# Mutating a minibinder against phosphomevalonate dehydratase

The target was the small subunit of an archaeal phosphomevalonate dehydratase.

Target sequence: MEIKCHRVSGGCAEGPALVTRERISFLGNVDPETGVVVDPAHELYGRSIAGVVLIFPGGKGSTVGSYVIYQLRKRGMAPAAMINLKSEPIVAVGAIISDIPLVDRVPEWILDVKDGTRVVVDARREVVVLPDGSVKV

Starting binder: MEKLSKEELRKFLKKLSKVLLSYLKNKNLTEEEREQYAKVILAWAVIFKAGGIDEKKFEEAANKPGNPDEKLKKAEEIMKKNPFMKKIIEEVKQ

The predicted pose of the binder on its target:
Amino acid sequence: MEIKCHRVSGGCAEGPALVTRERISFLGNVDPETGVVVDPAHELYGRSIAGVVLIFPGGKGSTVGSYVIYQLRKRGMAPAAMINLKSEPIVAVGAIISDIPLVDRVPEWILDVKDGTRVVVDARREVVVLPDGSVKV
Amino acid sequence: MEKLSKEELRKFLKKLSKVLLSYLKNKNLTEEEREQYAKVILAWAVIFKAGGIDEKKFEEAANKPGNPDEKLKKAEEIMKKNPFMKKIIEEVKQ
């Protein structure tokens, strides 16, 4: 099924979904060398964001988070793509600078997609492609 | 400090110009969003001018005093030092 979205950072990528309902502070929650979530208070603690389609409400925290996204990309530890409900400038600019596809303005039920679901983010066409049966509820 | 190759700098400038253009065309930004964009764009422009600097320098640039319009004007001036970027920025603002 195709879901209409809004392009924030162009490109097309796919990967397994990693989903959270908690905002992510790239400075503080994520280890910039490994892509592992290292903040024990975060829902994704111990999980790696490298190569996934990362689905989260949006970013938070320090403006330096934009630079952390760039470091992740340089080290091959960035997500393959990101999906937000609403992207903040920190994540938006970081994604654009780092050539990471990013879309937002997706339905909130996207956060109910099961971890590991194969997701395609086609920011050029402004669609997210999910397998049939990835439905909320 | 990591130095960027000439090709890397050109690609970086192109991406930063896309961010700046997106900001200039978006009439629906909240004041908070305008402030955050201005901080991030200026911080990246300063890092570009320096050829890549550490995290502390990025944070210092992001937190410089000034209103969003002053920060964006400064970022444009830094970016316009590249002739190709000057042309692109001037064309968009017409």

Every structure and outcome here was predicted by computer, and none was measured in a laboratory.

## The binder's second helix and the following loop

The first mutant, Q36M+D54N, ranked worse than the starting design, which remained the incumbent, or best design so far. In the binder's second helix, Q36 had rested against target P89, and methionine reached target A92 as well. In the loop, D54 had grazed target Y67, whereas asparagine found no steady partner. The binder shifted, and its E2 and E33 lost their salt bridges to target K74 and K86, respectively. Neither mutation could be blamed alone.

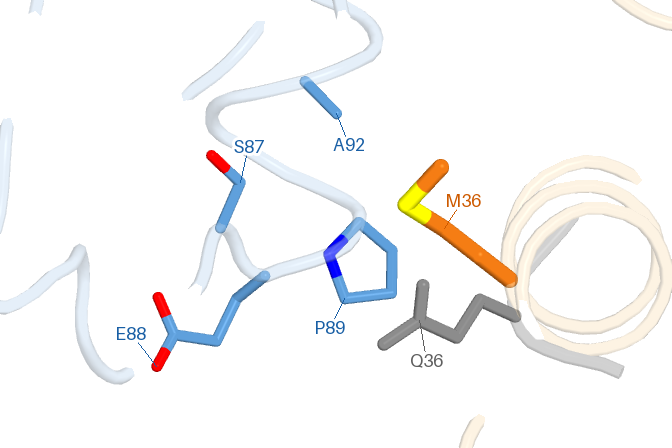
Q36M near target P89 and A92, with the old binder overlaid on the new pose, the old side chain gray, the new one orange and target residues blue. The close-ups each come from a single predicted structure, whose polar contacts are dashed; the description keeps to bonds found in a majority of the models.

K39L+K87E was a far poorer predicted binder than the incumbent. Binder K39, in the second helix, had lain against target T63, while binder K87, in the fifth, had no lasting target contact. The mutant could not be placed on the target with confidence. Replacing two lysines made the binder more negative, but whether charge or local packing mattered was unresolved.

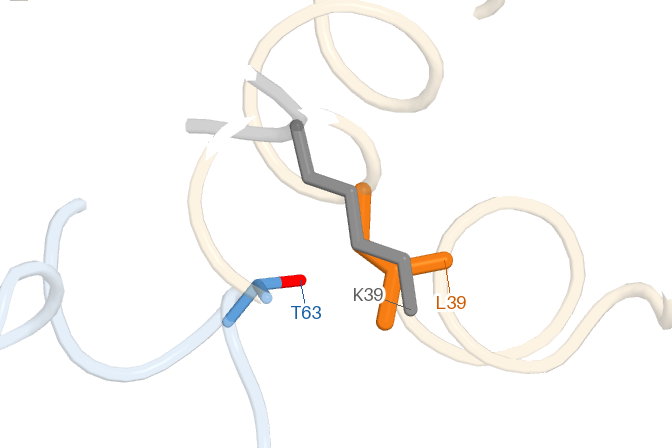
Binder mutation K39L beside target T63.

## The salt bridges to target D99 and K86

K15D ranked about level with the incumbent and was not kept. In the binder's first helix, K15 had touched target I96 and I97 and paired with target D99. Aspartate retained the I97 contact but put a negative charge near D99, and binder E2 lost its bridge to target K74. A new salt bridge from binder K11 to target D99 may have compensated.

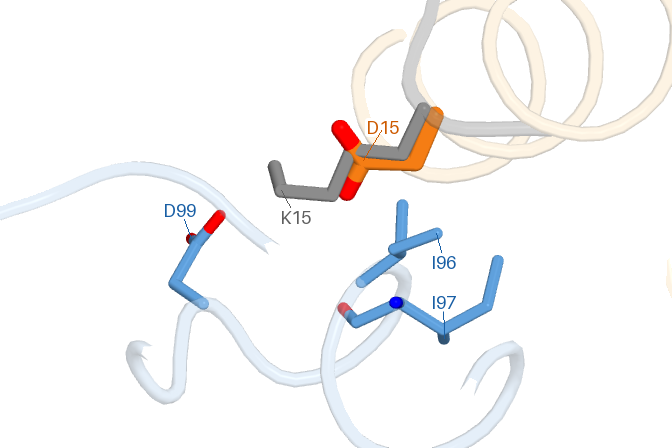
Binder mutation K15D with target I96, I97 and D99.

With E33L, predicted binding was essentially unchanged, and the incumbent stayed. This second-helix position exchanged a salt bridge to target K86 for nonpolar contact with target P89, while binder V40 traded target I90 for P89. Either the bridge contributed little or the new packing made up for it.

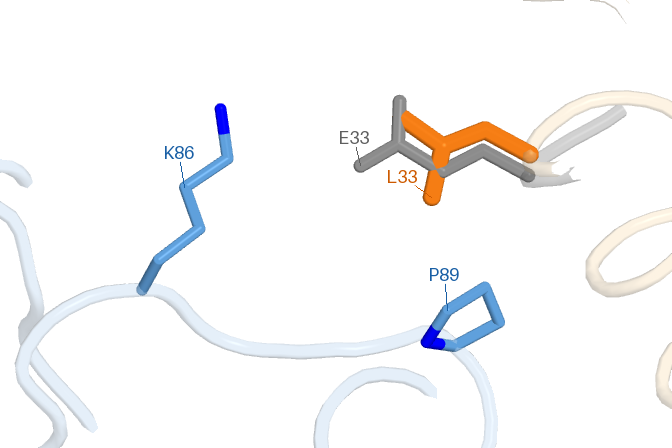
Binder mutation E33L with target K86 and P89.

K15A made no appreciable difference to the ranking and was set aside. Alanine still touched target I96 and I97 but could not pair with target D99, and binder E55 gained a backbone hydrogen bond to target Y67. Together with K15D, this suggested that a positive charge at position 15 was dispensable.

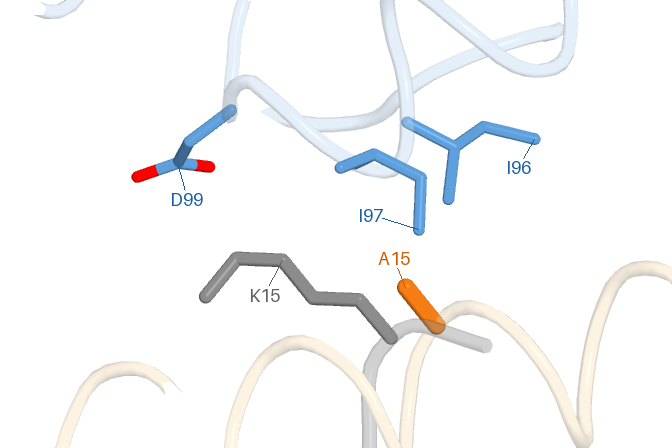
Binder mutation K15A with target I96, I97 and D99.

## The target's tyrosines and neighbouring nonpolar surface

I53F ranked better and became the incumbent. In the loop after the binder's second helix, isoleucine had only brushed target Y67, but phenylalanine packed against it. The broad aromatic ring probably covered tyrosine surface that the shorter side chain could not reach.

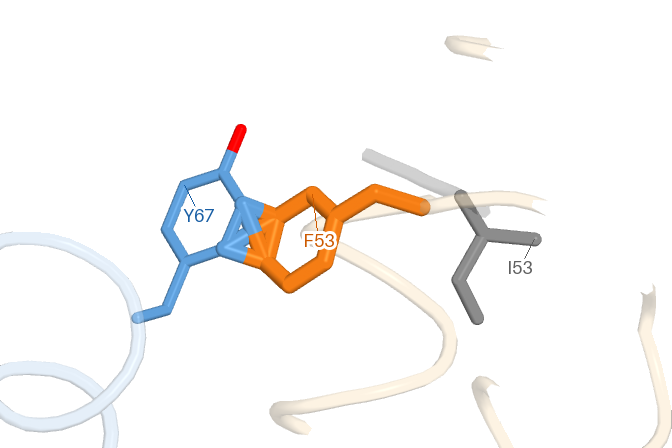
Binder mutation I53F beside target Y67.

Adding F12I gave a mutant predicted to bind far more tightly. In the binder's first helix, phenylalanine had contacted target I97, whereas isoleucine contacted both I97 and Y70. Binder E2 also gained packing and a hydrogen bond with target Y67, and binder E8 a hydrogen bond with target Y70, although binder K15 lost some contact with target D99. The smaller side chain may have let the beginning of the binder settle against the tyrosines. The incumbent now carried F12I+I53F.

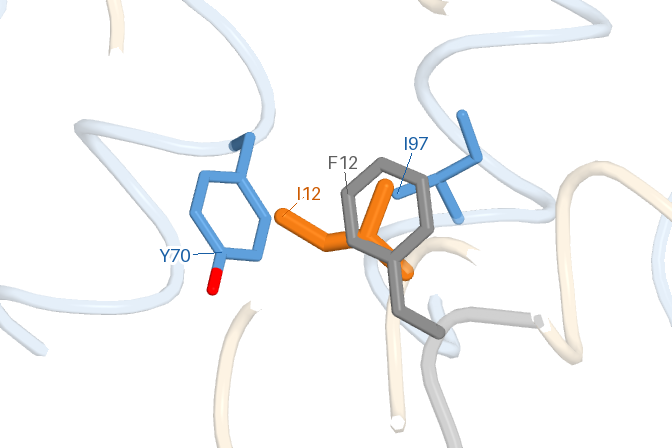
Binder mutation F12I with target Y70 and I97.

Q36V+Y37Q ranked far below that incumbent and was dropped. At binder position 36, valine kept the contact with target P89 and added I90. Next door, Y37 had spanned target P89 and V93, but glutamine reached only P89. Binder V40 also lost touch with target P89. Replacing a ring with a polar amide on this nonpolar surface was a plausible cause, although the mutations were not tested separately.

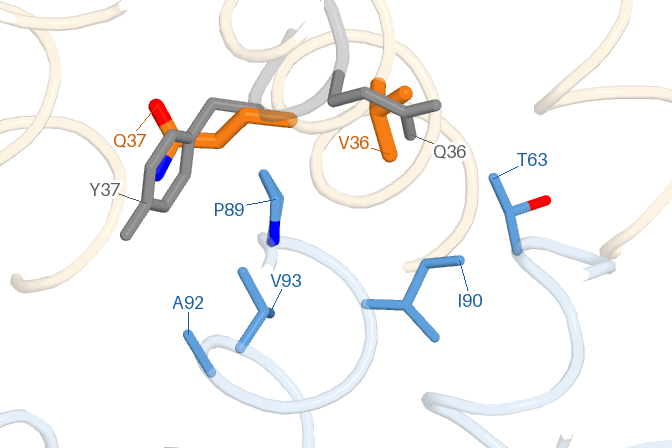
Binder mutations Q36V+Y37Q with target T63, P89, I90, A92 and V93.

K15F was predicted to bind more weakly, so lysine stayed. In this incumbent, binder K15 touched target I97 and formed a salt bridge with target D99. Phenylalanine lay against target I96, I97 and D99, while binder V40 and F58 lost contact with target P89 and Y67, respectively. Since alanine and aspartate had been tolerated in the starting design, a bulky ring disturbing the fit seemed a likelier explanation than the missing charge.

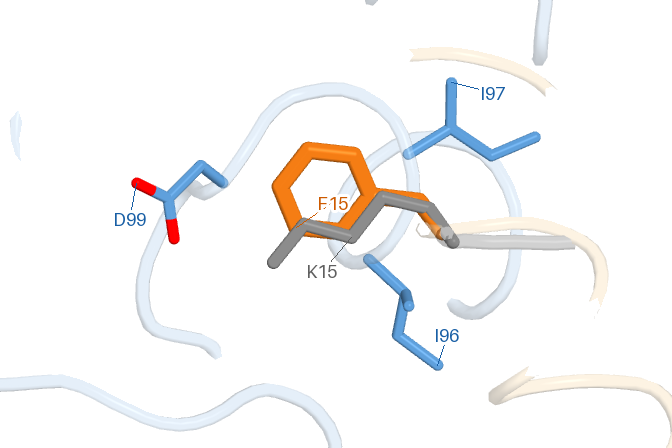
Binder mutation K15F with target I96, I97 and D99.

Q36M+W44V ranked far worse and was discarded. Binder Q36 had touched target P89, while W44, further along the second helix, had hydrogen-bonded to target S66 and nestled among S66, Y67, Y70 and I97. No reliable binding arrangement emerged for the mutant. Valine has neither the reach of tryptophan nor its side-chain hydrogen-bond donor, which could explain the result, though a contribution from Q36M could not be excluded.

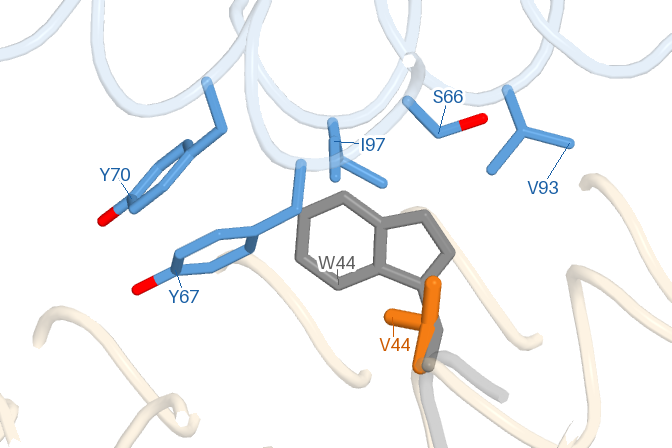
Binder mutation W44V with target S66, Y67, Y70, V93 and I97.

## Behind the binding face and around target V64

F48I+L72I was a better predicted binder, and both mutations joined the incumbent. Binder positions 48 and 72, in the second and fourth helices, made no persistent target contact before or after. Binder Y37, however, gained contact with target A92. Repacking within the binder might have adjusted its binding face, but the contacts did not establish a cause or show which mutation mattered.

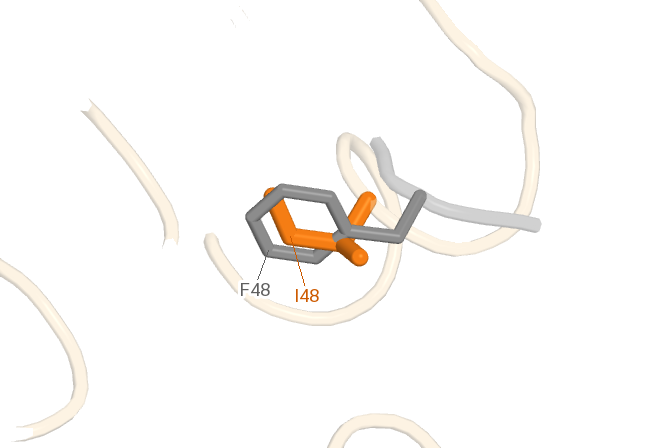
Binder mutation F48I, with no target residue near enough to be drawn.

Q36M+F53Y ranked about the same as the new incumbent and was not adopted. Methionine extended binder position 36 from target P89 to I90 as well. At binder position 53, phenylalanine had touched target V64 and Y67, and tyrosine kept only Y67. Binder E2 lost a hydrogen bond to target Q71, and binder V40 and W44 each lost some packing. Unless the mutations offset each other, either aromatic ring suited position 53, and Q36M was fairly harmless here.

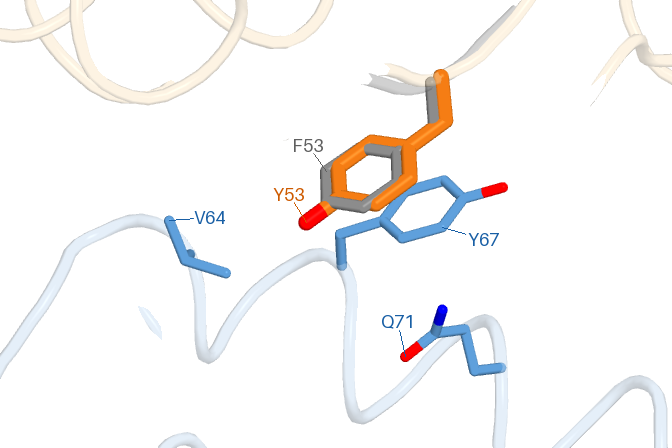
Binder mutation F53Y with target V64, Y67 and Q71.

Y37L+F53I was a poorer predicted binder, leaving the incumbent in place. Binder Y37 had covered target P89, A92 and V93, whereas leucine touched only P89. Isoleucine at binder position 53 kept target Y67 but exchanged V64 for Y70, and binder E2 lost its hydrogen bonds to target Y67 and Q71. The result agreed with earlier hints that both positions favored rings, without showing how the cost was shared.

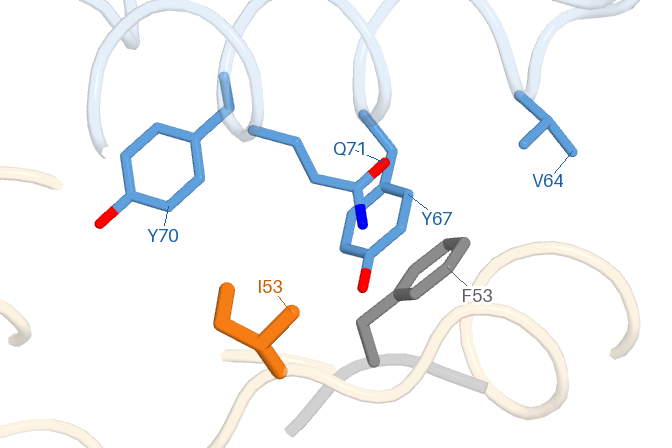
Binder mutation F53I with target V64, Y67, Y70 and Q71.

E59L left the ranking much as it was and was not carried forward. Both side chains at this position in the binder's third helix rested against target V64. The nonpolar stem of glutamate may already have supplied what that contact needed.

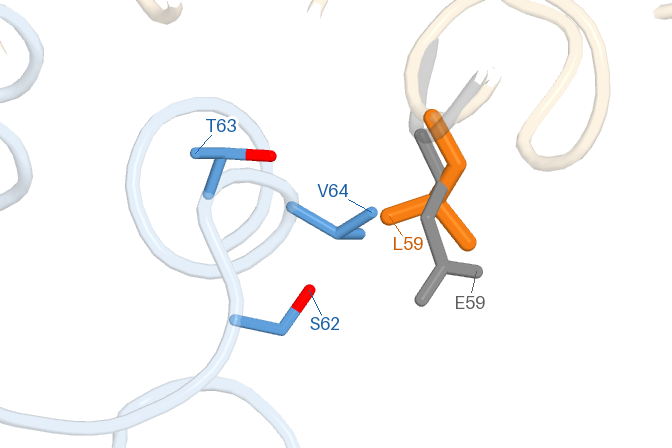
Binder mutation E59L with target S62, T63 and V64.

## The binder's N-terminal loop and first helix

L4F was predicted to bind about as well as the incumbent, which was retained. Binder L4 had skimmed target Y67, Y70 and K74, while phenylalanine made firmer contact with Y67. Binder E2 gained a salt bridge to target R75, but binder W44 lost packing against target S66 and V93, and binder V40 against target P89. The gains and losses may have cancelled.

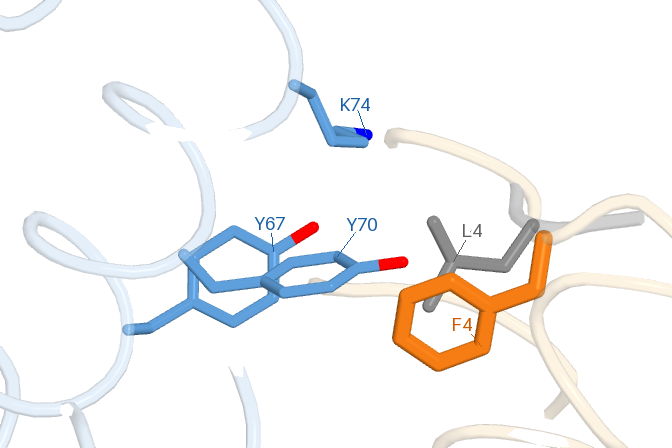
Binder mutation L4F with target Y67, Y70 and K74.

L16K ranked far worse and was rejected. Leucine at this first-helix position had only lightly touched target I97, whereas lysine contacted target I96 and formed a salt bridge with target D99. The binder shifted, bringing its L20 against target V93 and I96 and its Y23 against target A92, while its E2 lost hold of target Y67 and Q71. Leucine may have supported the packing of the binder's own helices, a role poorly suited to a charged residue.

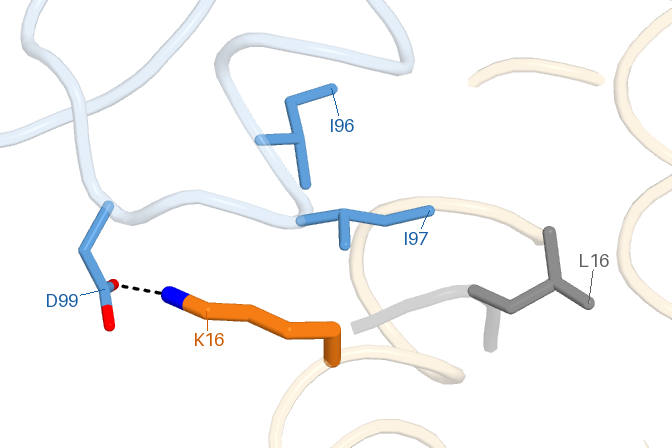
Binder mutation L16K with target I96, I97 and D99, the old binder overlaid on the new pose.

## The whole interface

The best design carried F12I+F48I+I53F+L72I. It ranked far better than the start, and its interface was predicted with confidence.

Final binder: MEKLSKEELRKILKKLSKVLLSYLKNKNLTEEEREQYAKVILAWAVIIKAGGFDEKKFEEAANKPGNPDEKIKKAEEIMKKNPFMKKIIEEVKQ

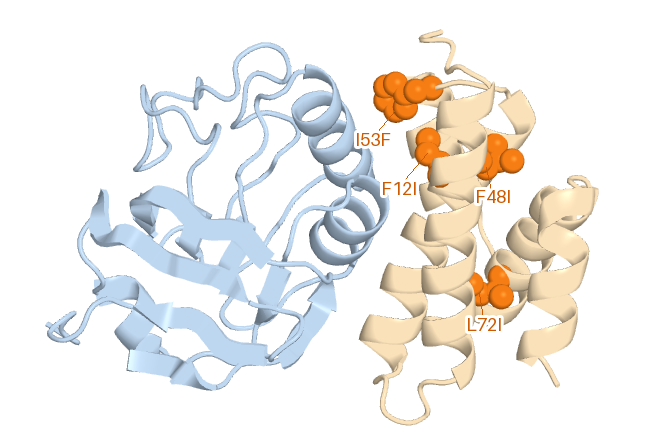
The final complex, with the target pale blue, the binder pale orange and side chains that differ from the start shown as orange spheres.

The predictions favored a binder that covered the target's V64, Y67 and Y70 and its nonpolar surface from P89 to I97. The clearest preferences, each isolated by a single mutation, were for isoleucine over phenylalanine at binder position 12 and the reverse at 53. In the binder's second helix, Y37, V40 and W44 carried much of the modelled packing, and paired mutations suggested keeping large aromatic residues at 37 and 44. Binder V19, I47 and F58 extended the nonpolar face, while E2 and E8 supplied hydrogen bonds and salt bridges, though none of these was mutated. Away from the target, isoleucines at 48 and 72 were favored as a pair.

Binder positions 4, 33 and 59 tolerated the nonpolar replacements tried, without predicted benefit, and position 15 accepted smaller side chains. The predictions argued against a bulky ring at 15, lysine in place of leucine at 16, and the combinations K39L+K87E and Q36M+D54N. In both mutants where the binder shifted on the target, its new contacts failed to preserve predicted binding.